User: The target is a response regulator receiver protein from Cytophagales: MNAPTSSARIGIEEWPTLRLYQREHGQQSFHVANLIYLQSETNYTWLHWNDGKRMLMPRTLKFYEPKLPSEFFFRLHRNCVVNARYITGTERTPQGGAFIVLSTGERLPISRRRWTAVKSLINRFRESMN

The starting design is an 83-residue minibinder: MEQEFIAEDKNGNRYLVTVHMPEGEPGEEFLKQSVKILSKMREDEEEALGELLEYLVDLFGEDNVSIEVRPYTEEEEEEEEEQ

Predicted complex (target, then binder):
Amino acid sequence: MNAPTSSARIGIEEWPTLRLYQREHGQQSFHVANLIYLQSETNYTWLHWNDGKRMLMPRTLKFYEPKLPSEFFFRLHRNCVVNARYITGTERTPQGGAFIVLSTGERLPISRRRWTAVKSLINRFRESMN
Amino acid sequence: MEQEFIAEDKNGNRYLVTVHMPEGEPGEEFLKQSVKILSKMREDEEEALGELLEYLVDLFGEDNVSIEVRPYTEEEEEEEEEQ
């Protein structure tokens, strides 16, 4: 009789899904590999998808964050979590802040305090691809 | 079920706004309120969509609603031709 063992690594195809309210019977599964970033607004969260769709959900960012693979989704600041898959670069400001640049061309700020940590996580993600 | 609306932001960009909610026929009041709230997207998109979400939560509960927004495509011939 074998006990299950945990897996430490998953490929993109095995990334989890989010179950979100859908058209017919409540819930539909959305593959988080297609989720570019999450942006909180007070008590609501915007989900930005790679097909240009935006979804506004009546849940906080704290509700979603534990459902995401933490090795691939980086917190940029208190209101934003980004999928590392869609980061194409970073840019710094003279004041010591920074932005990440997304594959869409969009820029998301990184707090001054988090720059070094986020840069390190981006580099590790790029090294672990494949 | 879903109910679709066309709305514009302050720059004139058009969006297909889809409301996901429980089964049932949307009443005239629901449609009128939703259009009224969405007309405010021309002033502040984020505030208007948040107000619409609050309205939906009040009607149906937070576990039963969402709003989906995507750029509007002009593949349909029956778009608004207001006067």
């Amino acid at each position: 009789m074998n006990a299950p063992t945990s897996s430490a690594r998953i490929g993109i195809e095995e990334w989890p899904t989010l179950r979100l309210y859908q058209r017919e019977h409540g819930q539909q599964s959305f593959h988080v590999a297609n989720l570019i970033y999450l942006q909180s607004e007070t008590n609501y969260t915007w989900l930005h998808w790679n097909d240009g769709k935006r979804m506004l959900m009546p849940r906080t960012l704290k509700f979603y964050e534990p459902k995401l693979p933490s090795e691939f989704f980086f917190r940029l600041h208190r209101n934003c979590v980004v999928n590392a898959r869609y980061i194409t670069g970073t840019e710094r400001t003279p004041q010591g802040g920074a932005f990440i640049v997304l594959s869409t061309g969009e820029r998301l700020p990184i707090s001054r305090r988090r720059w070094t940590a986020v840069k390190s996580l981006i580099n590790r993600f790029r090294e672990s691809m494949n | 079920m879903e109910q679709e609306f066309i709305a514009e932001d302050k720059n004139g960009n058009r969006y297909l706004v889809t409301v996901h909610m429980p089964e049932g026929e949307p009443g005239e009041e629901f449609l009128k309120q939703s259009v009224k709230i969405l007309s405010k997207m021309r002033e502040d998109e984020e505030e208007a969509l948040g107000e619409l979400l609050e309205y939906l939560v009040d009607l149906f509960g937070e576990d039963n609603v969402s709003i989906e927004v995507r750029p509007y495509t002009e593949e349909e011939e029956e778009e608004e031709e207001e006067q």

Where do they meet?

Reply: The site is mostly target strands, with adjoining loops. The binder's helix 2 covers target Y44, W46, L56 and P58, its strand 3 pairs with the backbone of target R54 and L56, and its strand 2 meets target Y21. All structures and outcomes here are computed predictions, not measurements.

User: What does the first trial, E54Q with V57A in the binder's helix 2, do?

Reply: Binder E54 hydrogen-bonds to target Y44, and binder V57 rests against target P58. The pair brings a large predicted loss, so the start remains the running best. The variant cannot be placed reliably, and neither edit can be blamed alone.

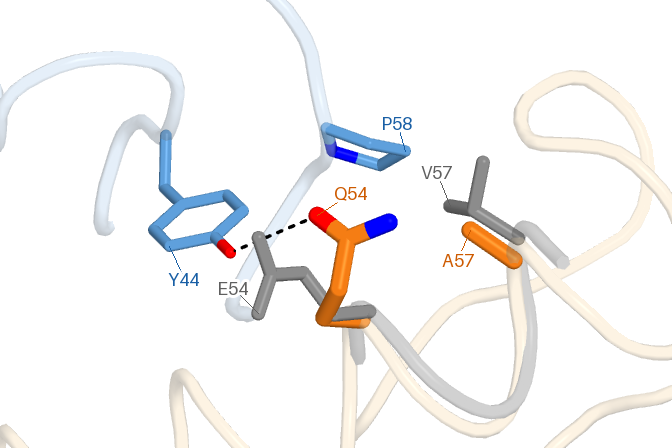
E54Q and V57A are shown near target Y44 and P58, with old side chains gray, new ones orange and target residues blue. Only one of the repeated predictions is pictured each time, with dashes for its possible hydrogen bonds; the discussion ignores those that don't recur across predictions.

User: And L53A, in the same helix?

Reply: Binder L53 nestles among target Y44, L56 and P58. With alanine, predicted binding is far weaker. No dependable pose emerges; a methyl group is probably too small to fill this hydrophobic patch.

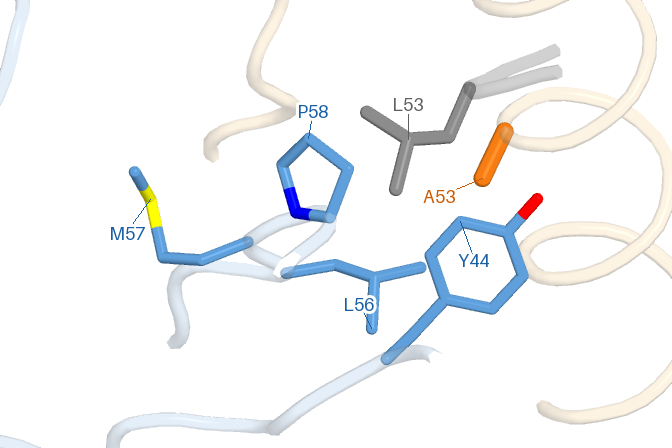
L53A is shown with target Y44, L56, M57 and P58.

User: What about L53K with R70V?

Reply: Besides that leucine, this replaces binder R70 on strand 3, which forms a salt bridge with target D51 and lies against target K53. The design ranks far worse. Its placement is uncertain; burying lysine's charge is plausibly costly, though losing the salt bridge may contribute.

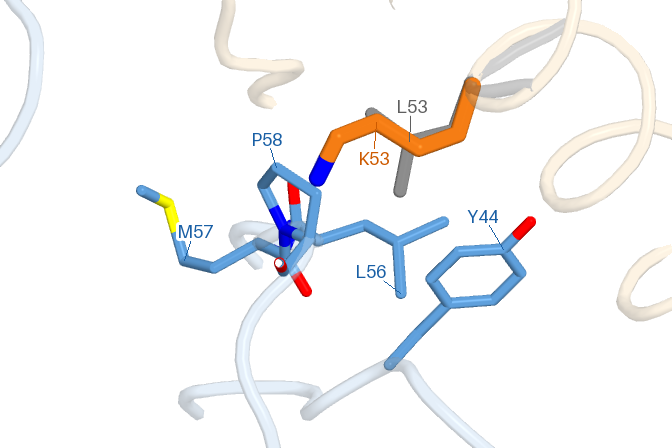
L53K is overlaid on the earlier design's pose, beside target Y44, L56, M57 and P58.

User: How do E46R and E62Q fare?

Reply: Binder E46, on helix 2, sits against the similarly negative target E41. Binder E62, in a loop, touches target P58 and pairs with target R59. The result is a large predicted gain, and both edits enter the running best. Binder R46 now makes a salt bridge to target E41, while binder Q62 trades its bridge for a hydrogen bond to the backbone of target P58. Turning repulsion into attraction probably helps, but this trial does not separate the edits.

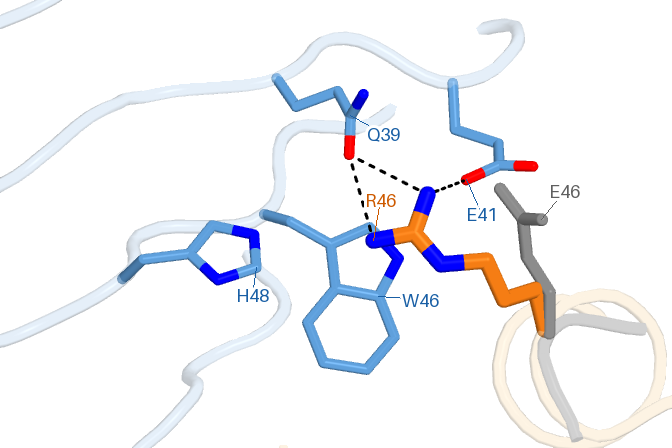
E46R is shown with target Q39, E41, W46 and H48.

User: What happens with V69F and R70K on strand 3?

Reply: Binder V69 contacts target W46 and R54, bonding to the latter's backbone, and binder R70 leans on target K53. Predicted affinity decreases sharply. Binder F69 keeps the backbone bond but loses target W46, and binder K70 finds no steady partner. The ring may be too bulky, although either edit could be responsible.

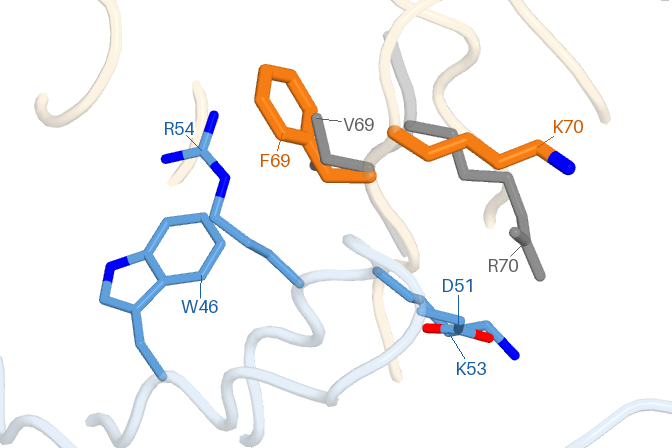
V69F and R70K appear with target W46, D51, K53 and R54.

User: And R46M?

Reply: Binder R46 holds the salt bridge to target E41. With methionine, the design is predicted to bind more weakly. The new side chain touches target E41 and W46, which suggests that packing alone cannot replace the polar bond.

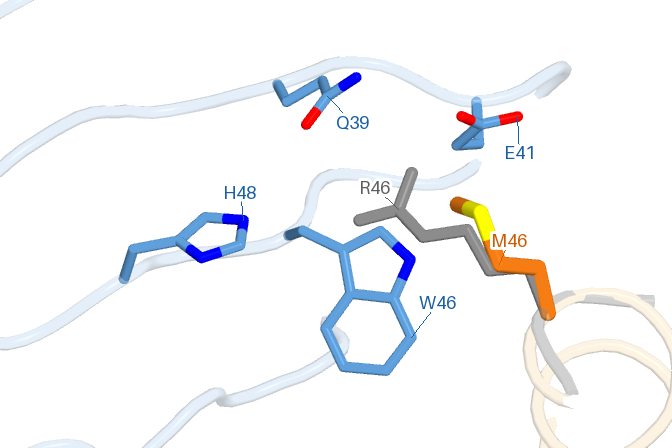
R46M appears with target Q39, E41, W46 and H48.

User: What does I67A do?

Reply: On strand 3, binder I67 meets target L56 through both backbone hydrogen bonding and packing. The predicted loss is large. No reliable pose remains; since alanine can make the same backbone bond, the larger side chain probably supports the strand pairing or the binder's fold.

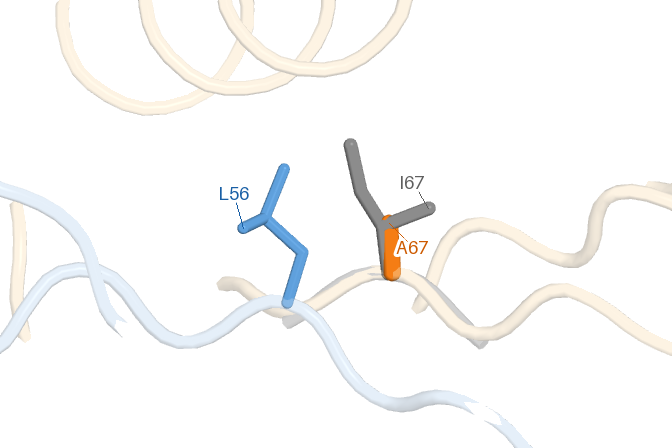
I67A is shown beside target L56.

User: How about P22K with L53V?

Reply: Binder P22, in a loop, grazes target Y21, while binder L53 fills the patch at target Y44, L56 and P58. Predicted binding is much weaker. The new contacts are uncertain. Valine's shorter reach would fit the other results at binder position 53, but removing proline could also matter.

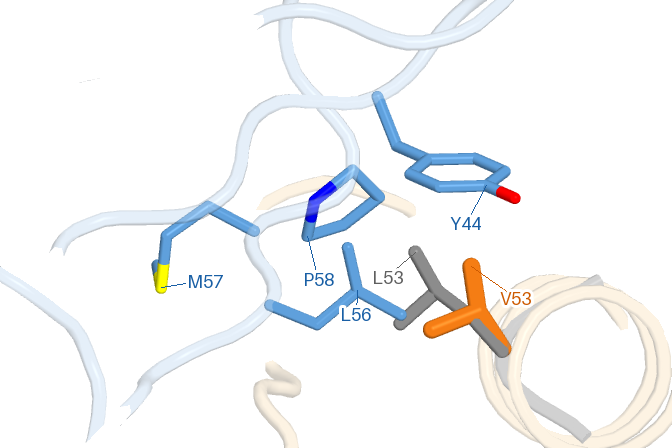
L53V is shown with target Y44, L56, M57 and P58.

User: And V57D?

Reply: Binder V57 lies against the ring of target P58. This variant ranks far worse. Aspartate loses that contact and only brushes target Y44, and binder H20 loses a hydrogen bond to the backbone of target Q22. A charged group probably suits this nonpolar spot poorly.

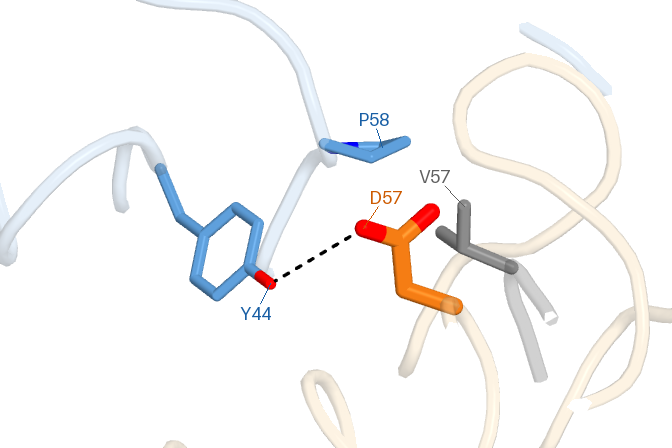
V57D appears beside target Y44 and P58.

User: What comes of E45M with V65A?

Reply: Binder E45, on helix 2, forms a salt bridge with target R54; binder V65, in a loop, skims target Y21, M57 and P58. Predicted affinity decreases. The bridge disappears, alanine no longer reaches target M57, and the binder's strand 3 loses packing against target R54 and L56. Either edit might account for the loss.

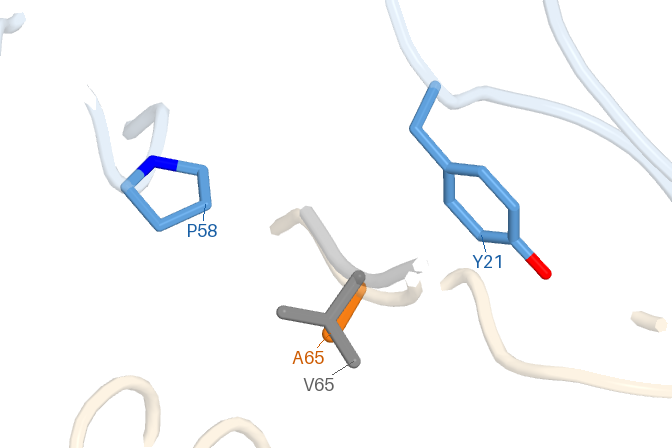
V65A is shown with target Y21 and P58.

User: What about R46H?

Reply: This replaces the arginine paired with target E41. Predicted binding is essentially unchanged, and the running best keeps arginine. Histidine hydrogen-bonds to target E41 and touches target W46. Taken with methionine's result, this suggests that a polar bond matters more than a full positive charge.

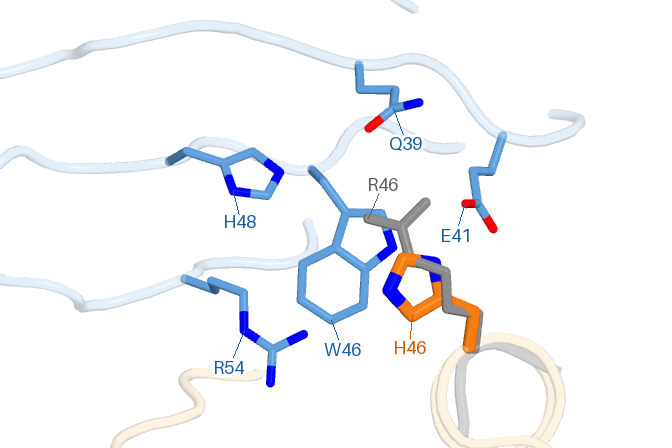
R46H appears with target Q39, E41, W46, H48 and R54.

User: And H20F, on strand 2?

Reply: Binder H20 lies against target Y21 and Q22, hydrogen-bonding to the latter. The variant is predicted to bind more tightly and becomes the running best. Phenylalanine gives up the hydrogen bonds but spans target Y21, Q22 and R23, so broader packing seems to outweigh them.

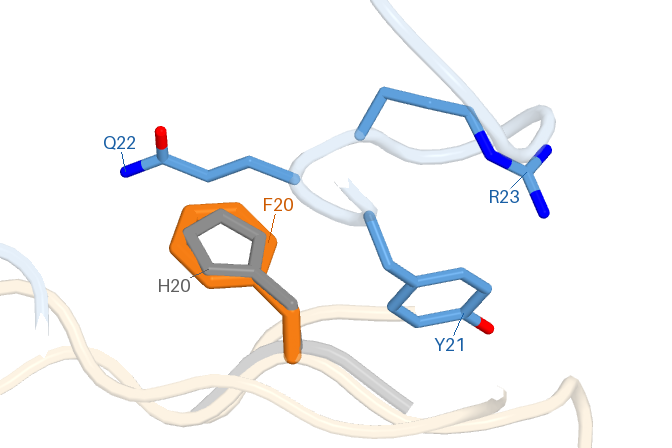
H20F is shown with target Y21, Q22 and R23.

User: What do the loop edits E23D and N64Y do?

Reply: Binder E23 is near the like charge of target E24, and binder N64 just reaches target Y21. The design ranks about the same, and neither edit is kept. Aspartate remains near target E24, while tyrosine settles against target Y21 without evident net benefit.

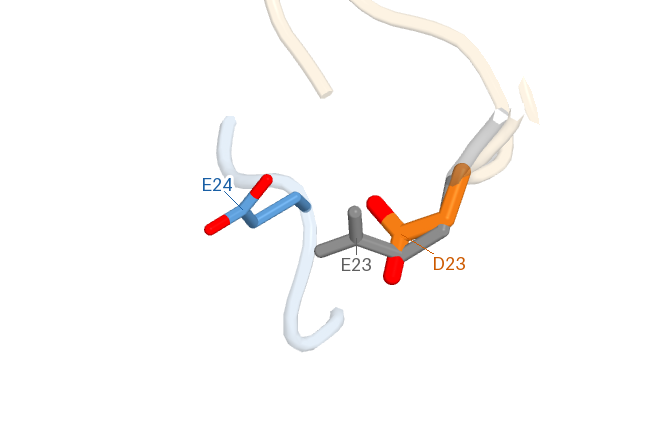
E23D is shown beside target E24.

User: How does L49R fare?

Reply: Binder L49, on helix 2, rests on target W46. Predicted affinity decreases greatly. The binder cannot be positioned with confidence; likely this spot needs a compact hydrophobic side chain rather than a long, charged one.

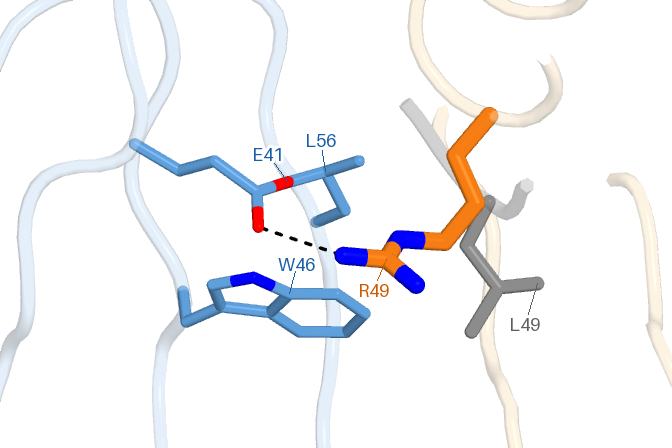
L49R appears with target E41, W46 and L56.

User: And N64K?

Reply: Binder N64 has only glancing contact with target Y21. Predicted affinity holds roughly steady, so asparagine stays. Lysine lies against target Y21, as tyrosine does, and the contacts do not explain why that brings no gain.

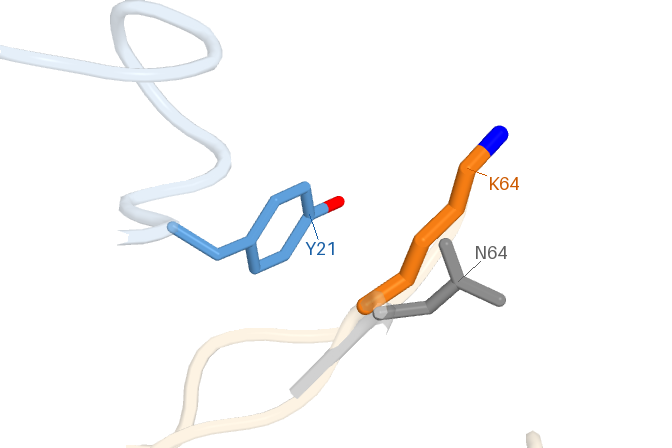
N64K is shown beside target Y21.

User: What about P71V?

Reply: Binder P71, on strand 3, lightly brushes target G52. The ranking hardly moves, and proline is retained. Valine makes no lasting target contact, suggesting that this position contributes little.

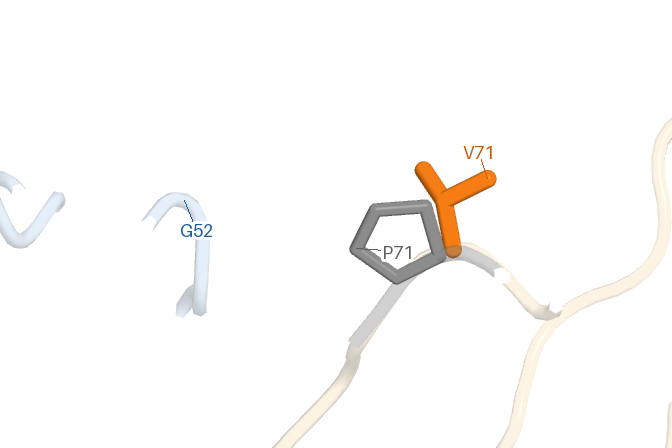
P71V is shown beside target G52.

User: Which design is best overall?

Reply: The one carrying H20F, E46R and E62Q ranks far better than the start, with a confidently predicted interface. Its sequence is: MEQEFIAEDKNGNRYLVTVFMPEGEPGEEFLKQSVKILSKMREDEREALGELLEYLVDLFGQDNVSIEVRPYTEEEEEEEEEQ

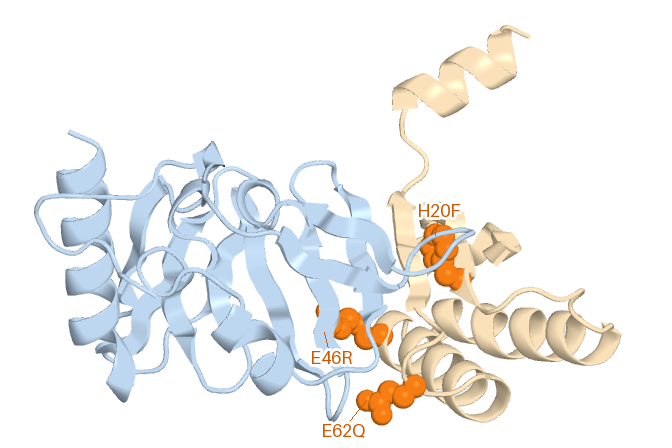
The whole final complex shows the target in pale blue and the binder in pale orange, with side chains that differ from the start as orange spheres.

User: What does this target want from a binder?

Reply: The predictions favor a hydrophobic center: binder L49 and V69 against target W46, binder L53 among target Y44, L56 and P58, binder V57 on target P58, and binder I67 on target L56, with strand 3 paired to the target's backbone.

Around that center, they favor phenylalanine at binder position 20 and a polar partner for target E41, arginine or histidine, at binder position 46. Binder E45, E54 and Q62 make polar bonds to target R54, Y44 and P58 respectively, though none is tested alone. The edits tried at binder positions 23, 64 and 71 make little difference.

The predictions argue against shrinking binder L53 or I67, putting charge at binder positions 49, 57 and probably 53, or leaving target E41 without a polar partner. Extra bulk at binder position 69 may also be unfavorable.